Side-chain changes in a nanobody against an HMA domain

The target is an HMA (heavy-metal-associated) domain-containing protein from Actinomycetes.

Target sequence: MRQLNLFVGGMGCRGCVREVTALLRDVPGVETVSADTARSVIRLSGTMQPDSVIAAFNGSTFTPTLLPPTLESDAAEHDRGATTE

The binder is a nanobody, numbered sequentially along its chain rather than by an antibody scheme.

Starting sequence: QVQLVESGGGLVQAGGSLRLSCAVSGRTSSIDTMGWFRQAPGKEREFVATIDTIFDDTLYADSVKGRFTISRDTAKNMVFLQMNSLKIEDTALYYCAVAEYYTPNGRLPERLVNYWGQGTQVTVSS

The site on the target combines a helix face (Arg18, Thr21, Ala22, Arg25) with a neighboring loop and strand (Val30 to Ser34). The binder's CDR2 meets the helix, while CDR3 runs along the strand and reaches across to the helix. All structures and binding effects here are computed, not measured. Each variant is built on the best design so far, called the parent, and mutations always refer to the binder.

We begin with Tyr101Phe/Pro104His in CDR3. Tyr101 rests on target Thr32, and Pro104 on target Arg25, Val30 and Glu31. Next to the parent, this variant is predicted to bind worse. Phe101 keeps the Thr32 contact, and His104 hydrogen-bonds to the target backbone at Arg25 and Glu31 but loses proline's packing. The new bonds may not repay that loss.

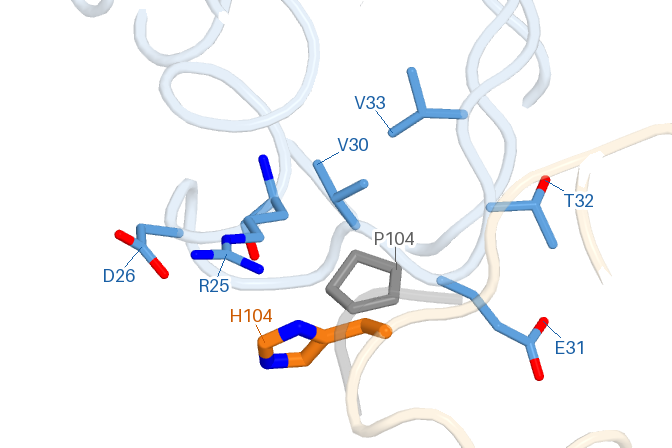
Pro104His near target Arg25, Val30 and Glu31, with the old side chain gray, the new one orange and target residues blue. The close-ups each come from a single predicted structure, whose polar contacts are dashed; the text goes by what most predictions agree on, which may be fewer bonds.

In Phe55Val/Tyr101His, Phe55 of CDR2 starts out covering target Arg18, Thr21, Ala22 and Arg25, while Tyr101 touches target Thr32. Predicted binding drops steeply. The binder has no reliable placement, so there are no new contacts to read. Valine probably covers too little of the helix, though His101 may share the blame.

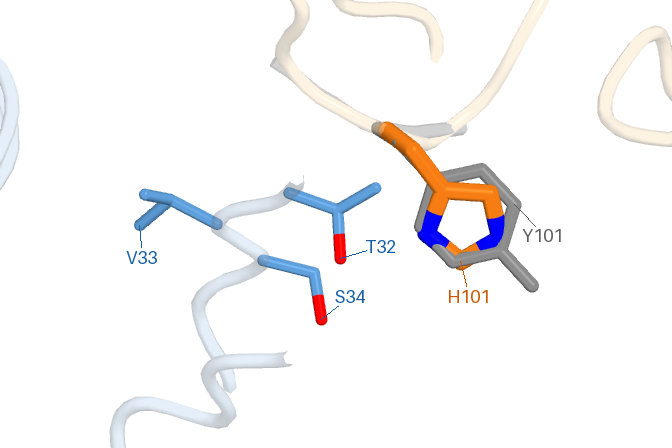
Tyr101His, overlaid on the parent's pose, near target Thr32 and Ser34.

Glu100Asn/Pro104Thr changes a CDR3 glutamate that grazes target Ser34 and the proline lying against target Arg25, Val30 and Glu31. Computed affinity is much worsened, and the docking becomes uncertain. A charge and a backbone-stiffening ring disappear together, and this variant alone cannot separate their effects.

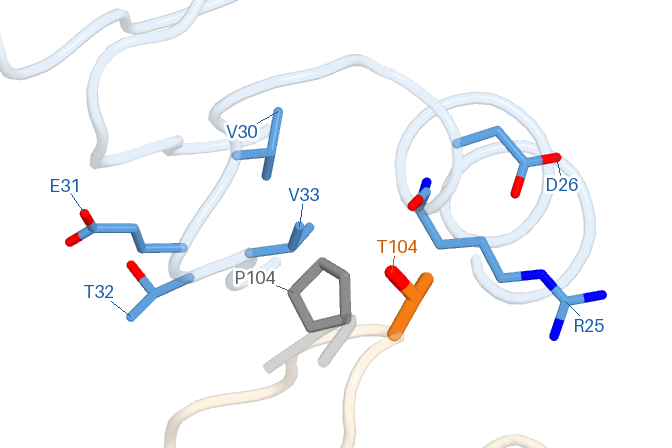
Pro104Thr, overlaid on the parent's pose, near target Arg25, Val30 and Glu31.

Now consider Ile54Val/Tyr102Ile. Ile54 leans on target Arg18 and makes a backbone hydrogen bond to it. Tyr102 touches target Thr21, Arg25 and Val33, pairing backbone to backbone with Val33. The modelled interaction suffers badly, with no dependable complex. Isoleucine probably cannot bridge helix and strand as the ring does.

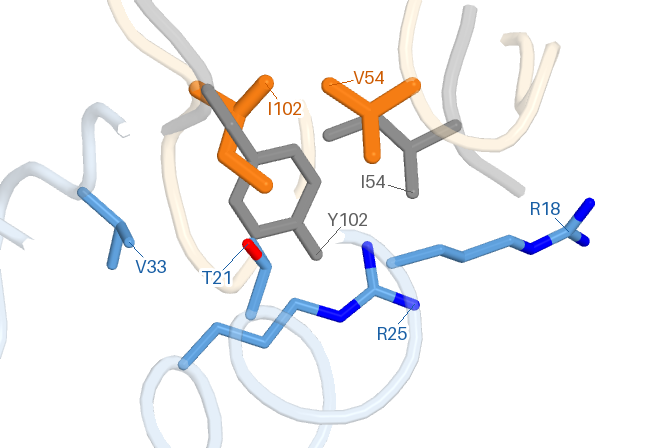
Ile54Val/Tyr102Ile with target Arg18, Thr21, Arg25 and Val33.

Phe55Arg/Pro104Ala replaces the ring on the target helix and the proline beside target Val30 and Glu31. The model says this greatly weakens the interface, and it settles on no arrangement. Arg55 would bring positive charge between target Arg18 and Arg25, a plausible repulsion, while alanine offers less surface than proline.

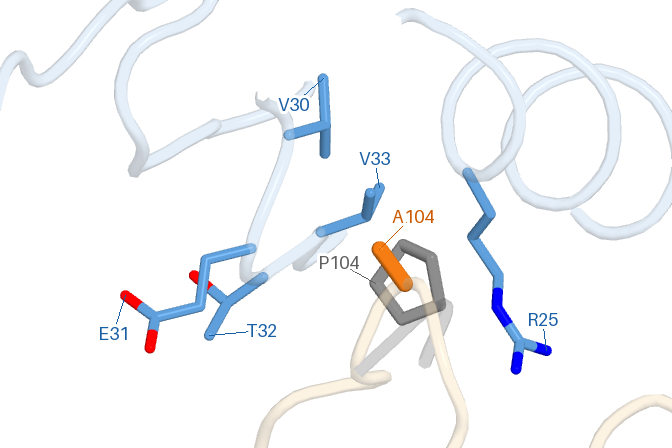
Pro104Ala beside target Arg25, Val30 and Glu31.

Ile54Val/Tyr101Gln alters the residues resting on target Arg18 and Thr32, respectively. The result is predicted to be a far looser binder than the parent, of uncertain placement. Valine is shorter and glutamine lacks a flat ring, so both contacts may thin at once.

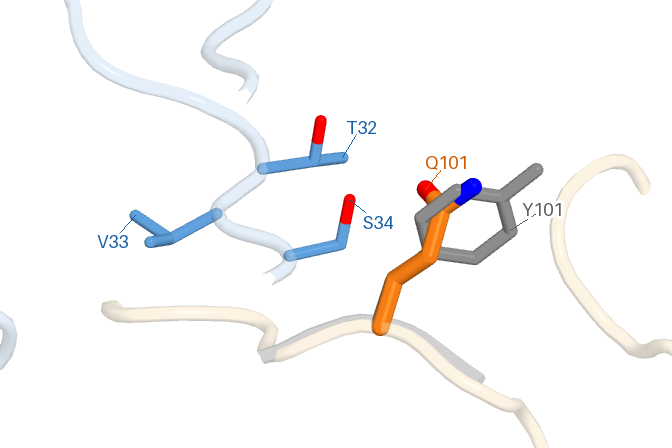
Tyr101Gln, overlaid on the parent's pose, near target Thr32 and Ser34.

With Tyr101His/Pro104Glu, the contacts in question are tyrosine's with target Thr32 and proline's with target Arg25, Val30 and Glu31. This variant is expected to bind much worse than the parent, and no trustworthy complex emerges. Although target Arg25 is nearby, a carboxylate may be poorly suited to the backbone carbonyls and Glu31 of this stretch.

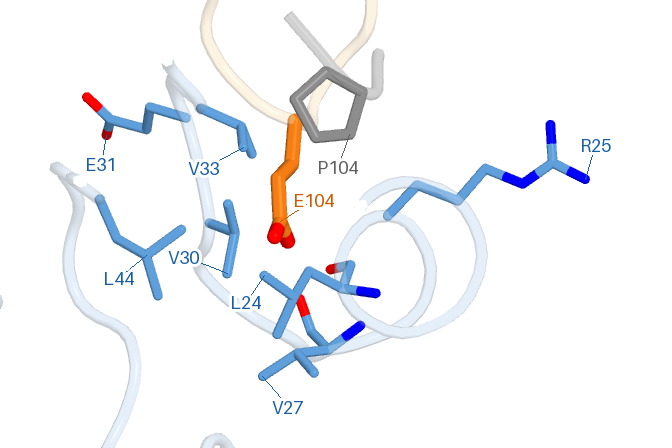
Pro104Glu, overlaid on the parent's pose, near target Arg25, Val30 and Glu31.

Ile54Val/Phe55Ser changes adjacent CDR2 residues, which together cover the target helix from Arg18 to Arg25. Computed binding falls sharply, and the binder's position is undefined. Both side chains shrink, probably stripping away the hydrophobic cover that suits target Ala22 and the arginines' aliphatic stems.

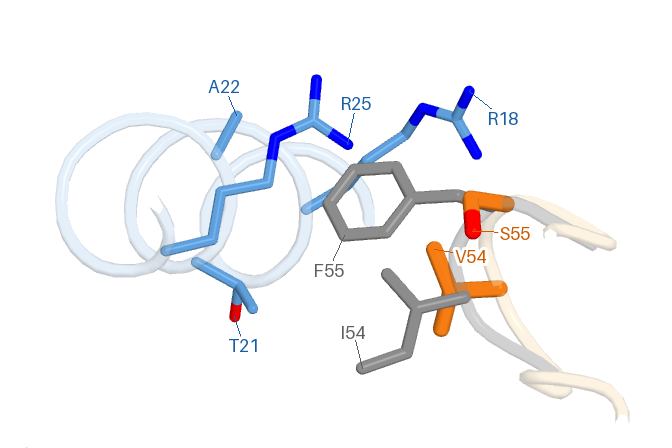
Ile54Val/Phe55Ser, overlaid on the parent's pose, with target Arg18, Thr21, Ala22 and Arg25.

Asp32Ala/Ile54Leu brings in CDR1, where Asp32 only brushes target Val33; Ile54 lies against target Arg18. Predicted affinity is greatly worsened, with no credible docking. The parent's contacts do not explain so large an effect from trimming a marginal residue and exchanging isomers.

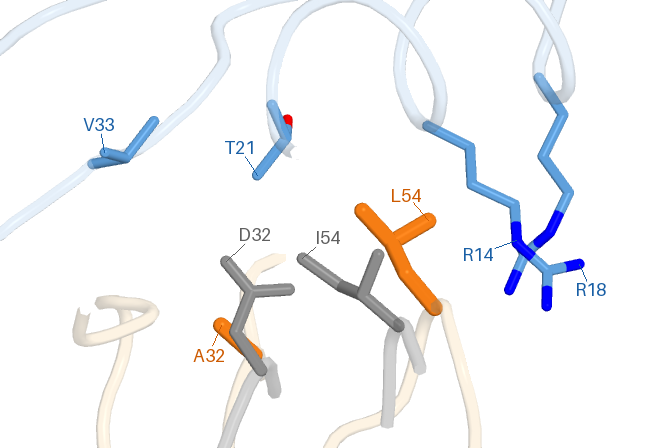
Asp32Ala/Ile54Leu with target Arg18, Thr21 and Val33.

Asp32Glu/Pro104Thr lengthens the acid that brushes target Val33 and replaces the proline against target Arg25, Val30 and Glu31. The modelled interaction benefits, and this variant becomes the parent. The binder repositions, with Glu32 reaching target Ser34 and hydrogen-bonding to the backbone of target Ala35. Thr104 retains proline's packing and adds hydrogen bonds to the target backbone at Val30 and Glu31, including a backbone pairing that proline, lacking an amide hydrogen, cannot donate. Elsewhere, Ile54 gains contact with target Thr21, Glu100 makes a backbone hydrogen bond to target Ser34, and Tyr102 hydrogen-bonds to target Arg25. Since Thr104 fared badly alongside Asn100, the credit belongs to the combination.

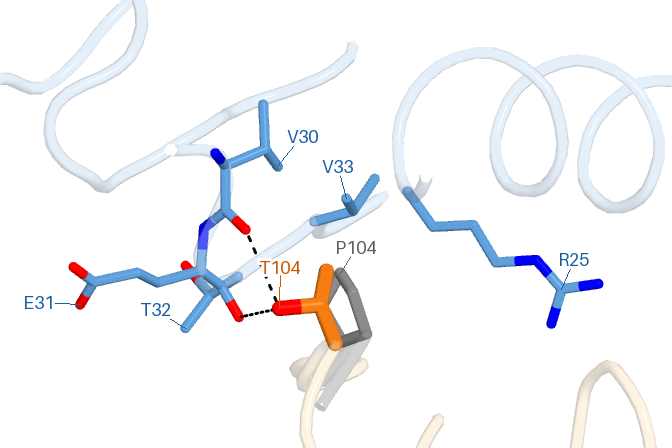
Pro104Thr beside target Arg25, Val30 and Glu31.

Glu32Leu/Ile54Leu replaces the glutamate at target Ser34 and Ala35 and the isoleucine on target Arg18 and Thr21. The model says the interface strengthens, and both leucines are carried forward. The binder moves again, and Leu54 extends to target Val17 while keeping isoleucine's contacts. Leu32 merely skims target Val17, Val33 and Ser34, and the hydrogen bonds from positions 32 and 100 are lost. Better hydrophobic cover around Val17 may outweigh them. Leu54 did poorly with Ala32 in the starting design, so its value seems to depend on context.

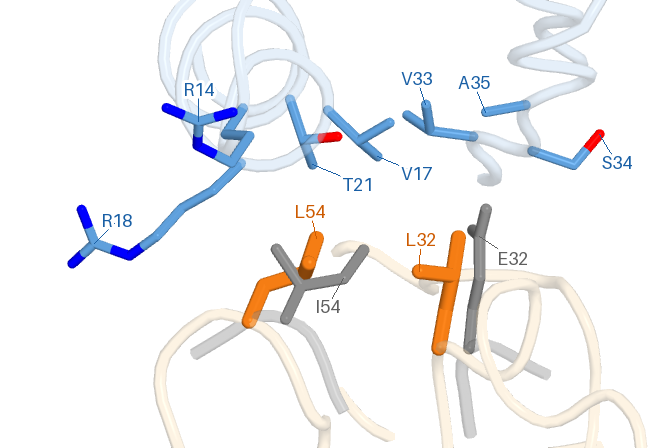
Glu32Leu/Ile54Leu with target Val17, Arg18, Thr21 and Ser34.

Tyr102Leu/Thr103Ser changes the ring spanning target Thr21, Arg25 and Val33 and a neighbor that grazes target Glu31 and Thr32. This is computed to be a much looser binder than the parent. Leu102 keeps the backbone pairing with Val33 but none of the packing, and Ser103 stays marginal. Leu32 settles against target Ser34, evidently too little to compensate. The missing ring is the likely cause.

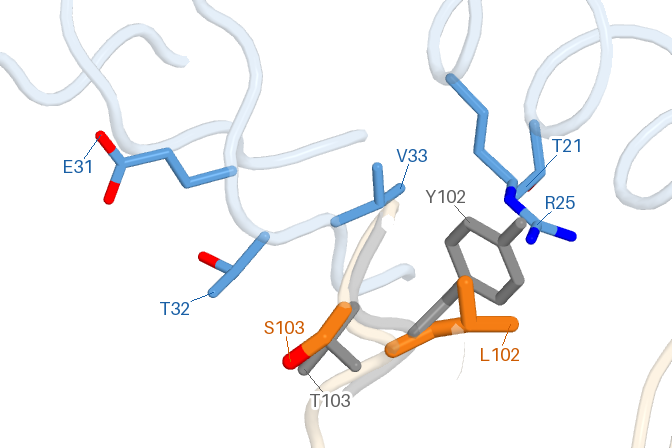
Tyr102Leu/Thr103Ser with target Thr21, Arg25, Glu31 and Val33.

Leu54Ile/Glu100Gln alters the leucine on target Val17, Arg18 and Thr21 and the glutamate lightly touching target Val33 and Ser34. Against the parent, it is predicted to bind far worse, with no clear placement. Isoleucine served in earlier parents, which casts suspicion on losing the charge at 100, though that residue's slight contacts offer no explanation.

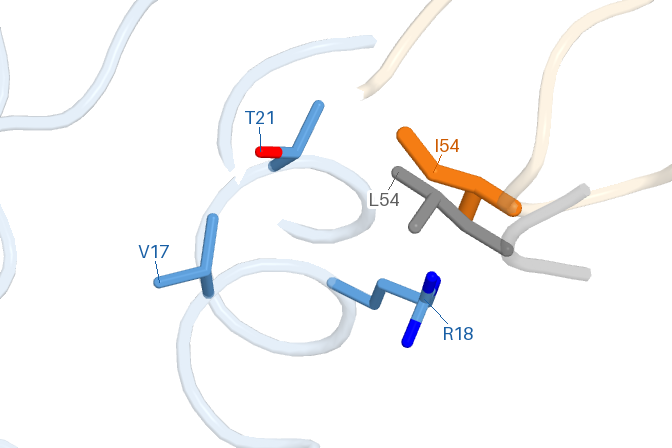
Leu54Ile beside target Val17, Arg18 and Thr21.

Leu32Phe/Thr103Lys concerns peripheral residues: Leu32 skims target Val17, Val33 and Ser34, and Thr103 skims target Glu31 and Thr32. Expected binding drops. Phe32 sits against target Val17, Ser34 and Ala35, while Lys103 stays peripheral and forms no salt bridge with Glu31. Contact increases, so the contacts do not account for the decline.

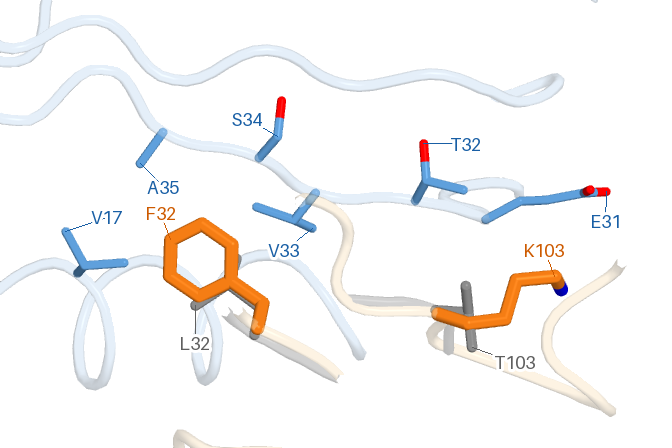
Leu32Phe/Thr103Lys with target Val17, Glu31, Ser34 and Ala35.

Leu54Thr/Glu100His again changes the leucine covering target Val17, Arg18 and Thr21 and the glutamate near target Val33 and Ser34. Modelled affinity is much worsened, and the complex is unresolved. Threonine is probably too short and polar for this patch, and the acid at 100 is gone as well.

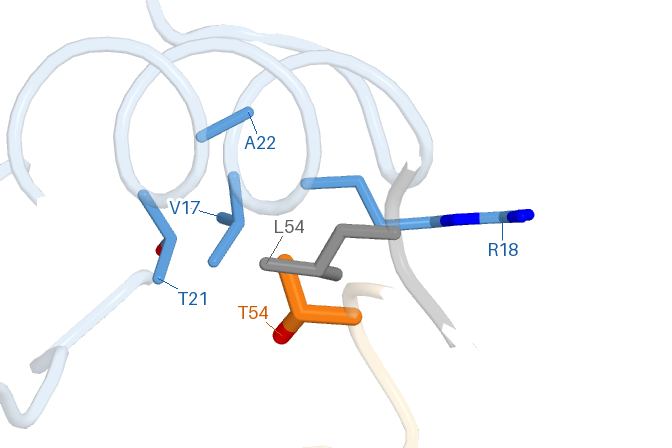
Leu54Thr beside target Val17, Arg18 and Thr21.

In Leu32Val/Thr104Phe, the leucine starts at the fringe of target Val17, Val33 and Ser34. The threonine nestles against target Arg25, Val30 and Glu31, hydrogen-bonding to the backbone of Val30 and Glu31. The predicted interaction suffers greatly. Val32 makes no consistent contact, and Phe104 spreads as far as target Thr21, Leu24 and Val33 but loses the Val30 bond. The binder shifts and Tyr102 loses its packing against target Arg25, suggesting that the new ring crowds an established one.

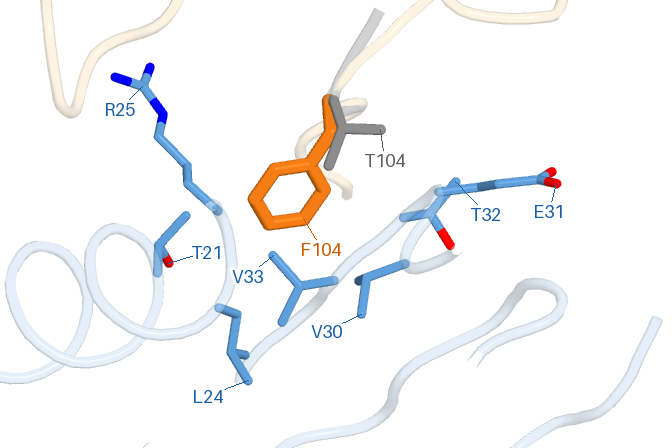
Thr104Phe with target Thr21, Leu24, Arg25, Val30 and Val33.

Tyr101Leu/Thr104Glu replaces the tyrosine, which in this parent rests on target Ser34, and the threonine bonded to target Val30 and Glu31. The model says the interface weakens severely, leaving the docking in doubt. A charged glutamate cannot donate a side-chain hydrogen bond as threonine can, and leucine may fit the strand less well than a ring.

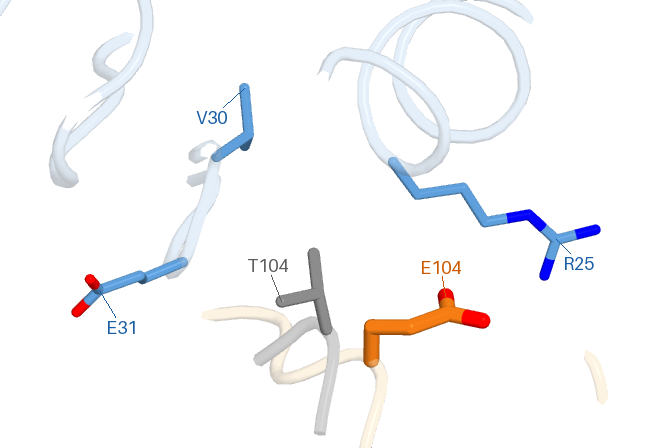
Thr104Glu, overlaid on the parent's pose, near target Arg25, Val30 and Glu31.

Asp57Ser/Thr104Asn changes the CDR2 aspartate that forms a salt bridge with target Arg25 and the threonine touching target Arg25, Val30 and Glu31. The prediction is a far looser binder than the parent, in an altered position. Ser57 has no lasting target contact. Asn104 preserves the hydrogen bonds to Val30 and Glu31 but no longer lies against Arg25. Both mutations give up a hold on that arginine, which probably explains the loss.

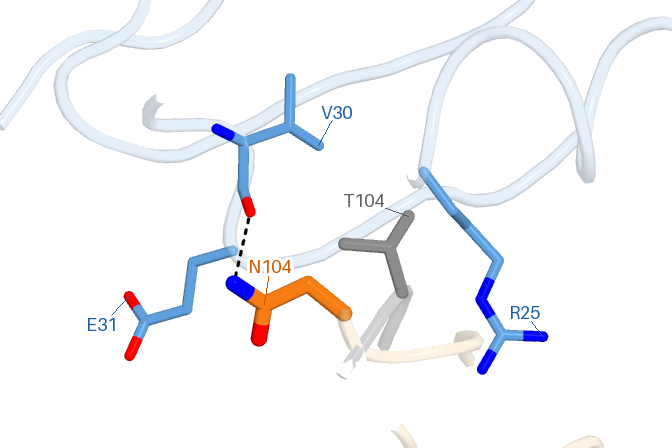
Thr104Asn near target Arg25, Val30 and Glu31, with the parent overlaid on the variant's pose.

Leu54Glu/Glu100Asn places an acid where leucine covers target Val17, Arg18 and Thr21, and removes the one grazing target Val33 and Ser34. It is computed to bind far worse than the parent, with no convincing placement. Any attraction to target Arg18 may be outweighed by putting charge against Val17, although Asn100 could also be responsible.

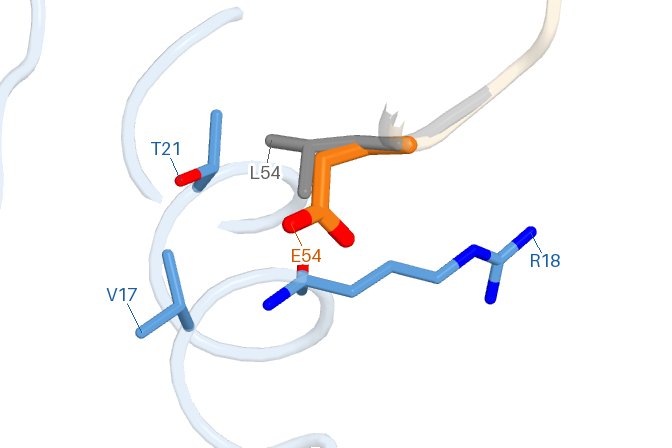
Leu54Glu, overlaid on the parent's pose, near target Val17, Arg18 and Thr21.

The best design overall carries Asp32Leu/Ile54Leu/Pro104Thr relative to the start. It is predicted to bind far better than the starting nanobody, and its interface is modelled with confidence.

Final sequence: QVQLVESGGGLVQAGGSLRLSCAVSGRTSSILTMGWFRQAPGKEREFVATIDTLFDDTLYADSVKGRFTISRDTAKNMVFLQMNSLKIEDTALYYCAVAEYYTTNGRLPERLVNYWGQGTQVTVSS

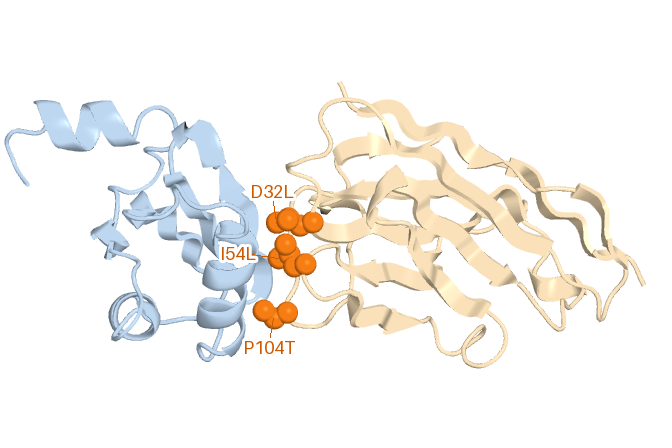
The final complex, with the target pale blue, the binder pale orange and the side chains at Asp32Leu/Ile54Leu/Pro104Thr as orange spheres.

What does this target want? Because the mutations come in pairs, each preference is an inference. On the helix, the predictions favor hydrophobic cover and a well-placed acid: Leu54 over target Val17, Arg18 and Thr21, the Phe55 ring across Arg18 to Arg25, and Asp57 paired with Arg25. Along the strand, they favor Tyr101 against target Ser34 and Tyr102 bridging to the helix while its backbone pairs with target Val33. At binder position 104 they favor threonine, compact enough to fit beside target Arg25 and able to hydrogen-bond to the backbone at Val30 and Glu31. Binder Leu32 and Glu100 make little contact, but leucine accompanies the best result and every variant replacing Glu100 fares badly.

The predictions argue against small or charged residues at binder positions 54 and 55, replacing either tyrosine, bulky or acidic residues at 104, and giving up the hold on target Arg25. They reward added contact only when it fits with the packing already there.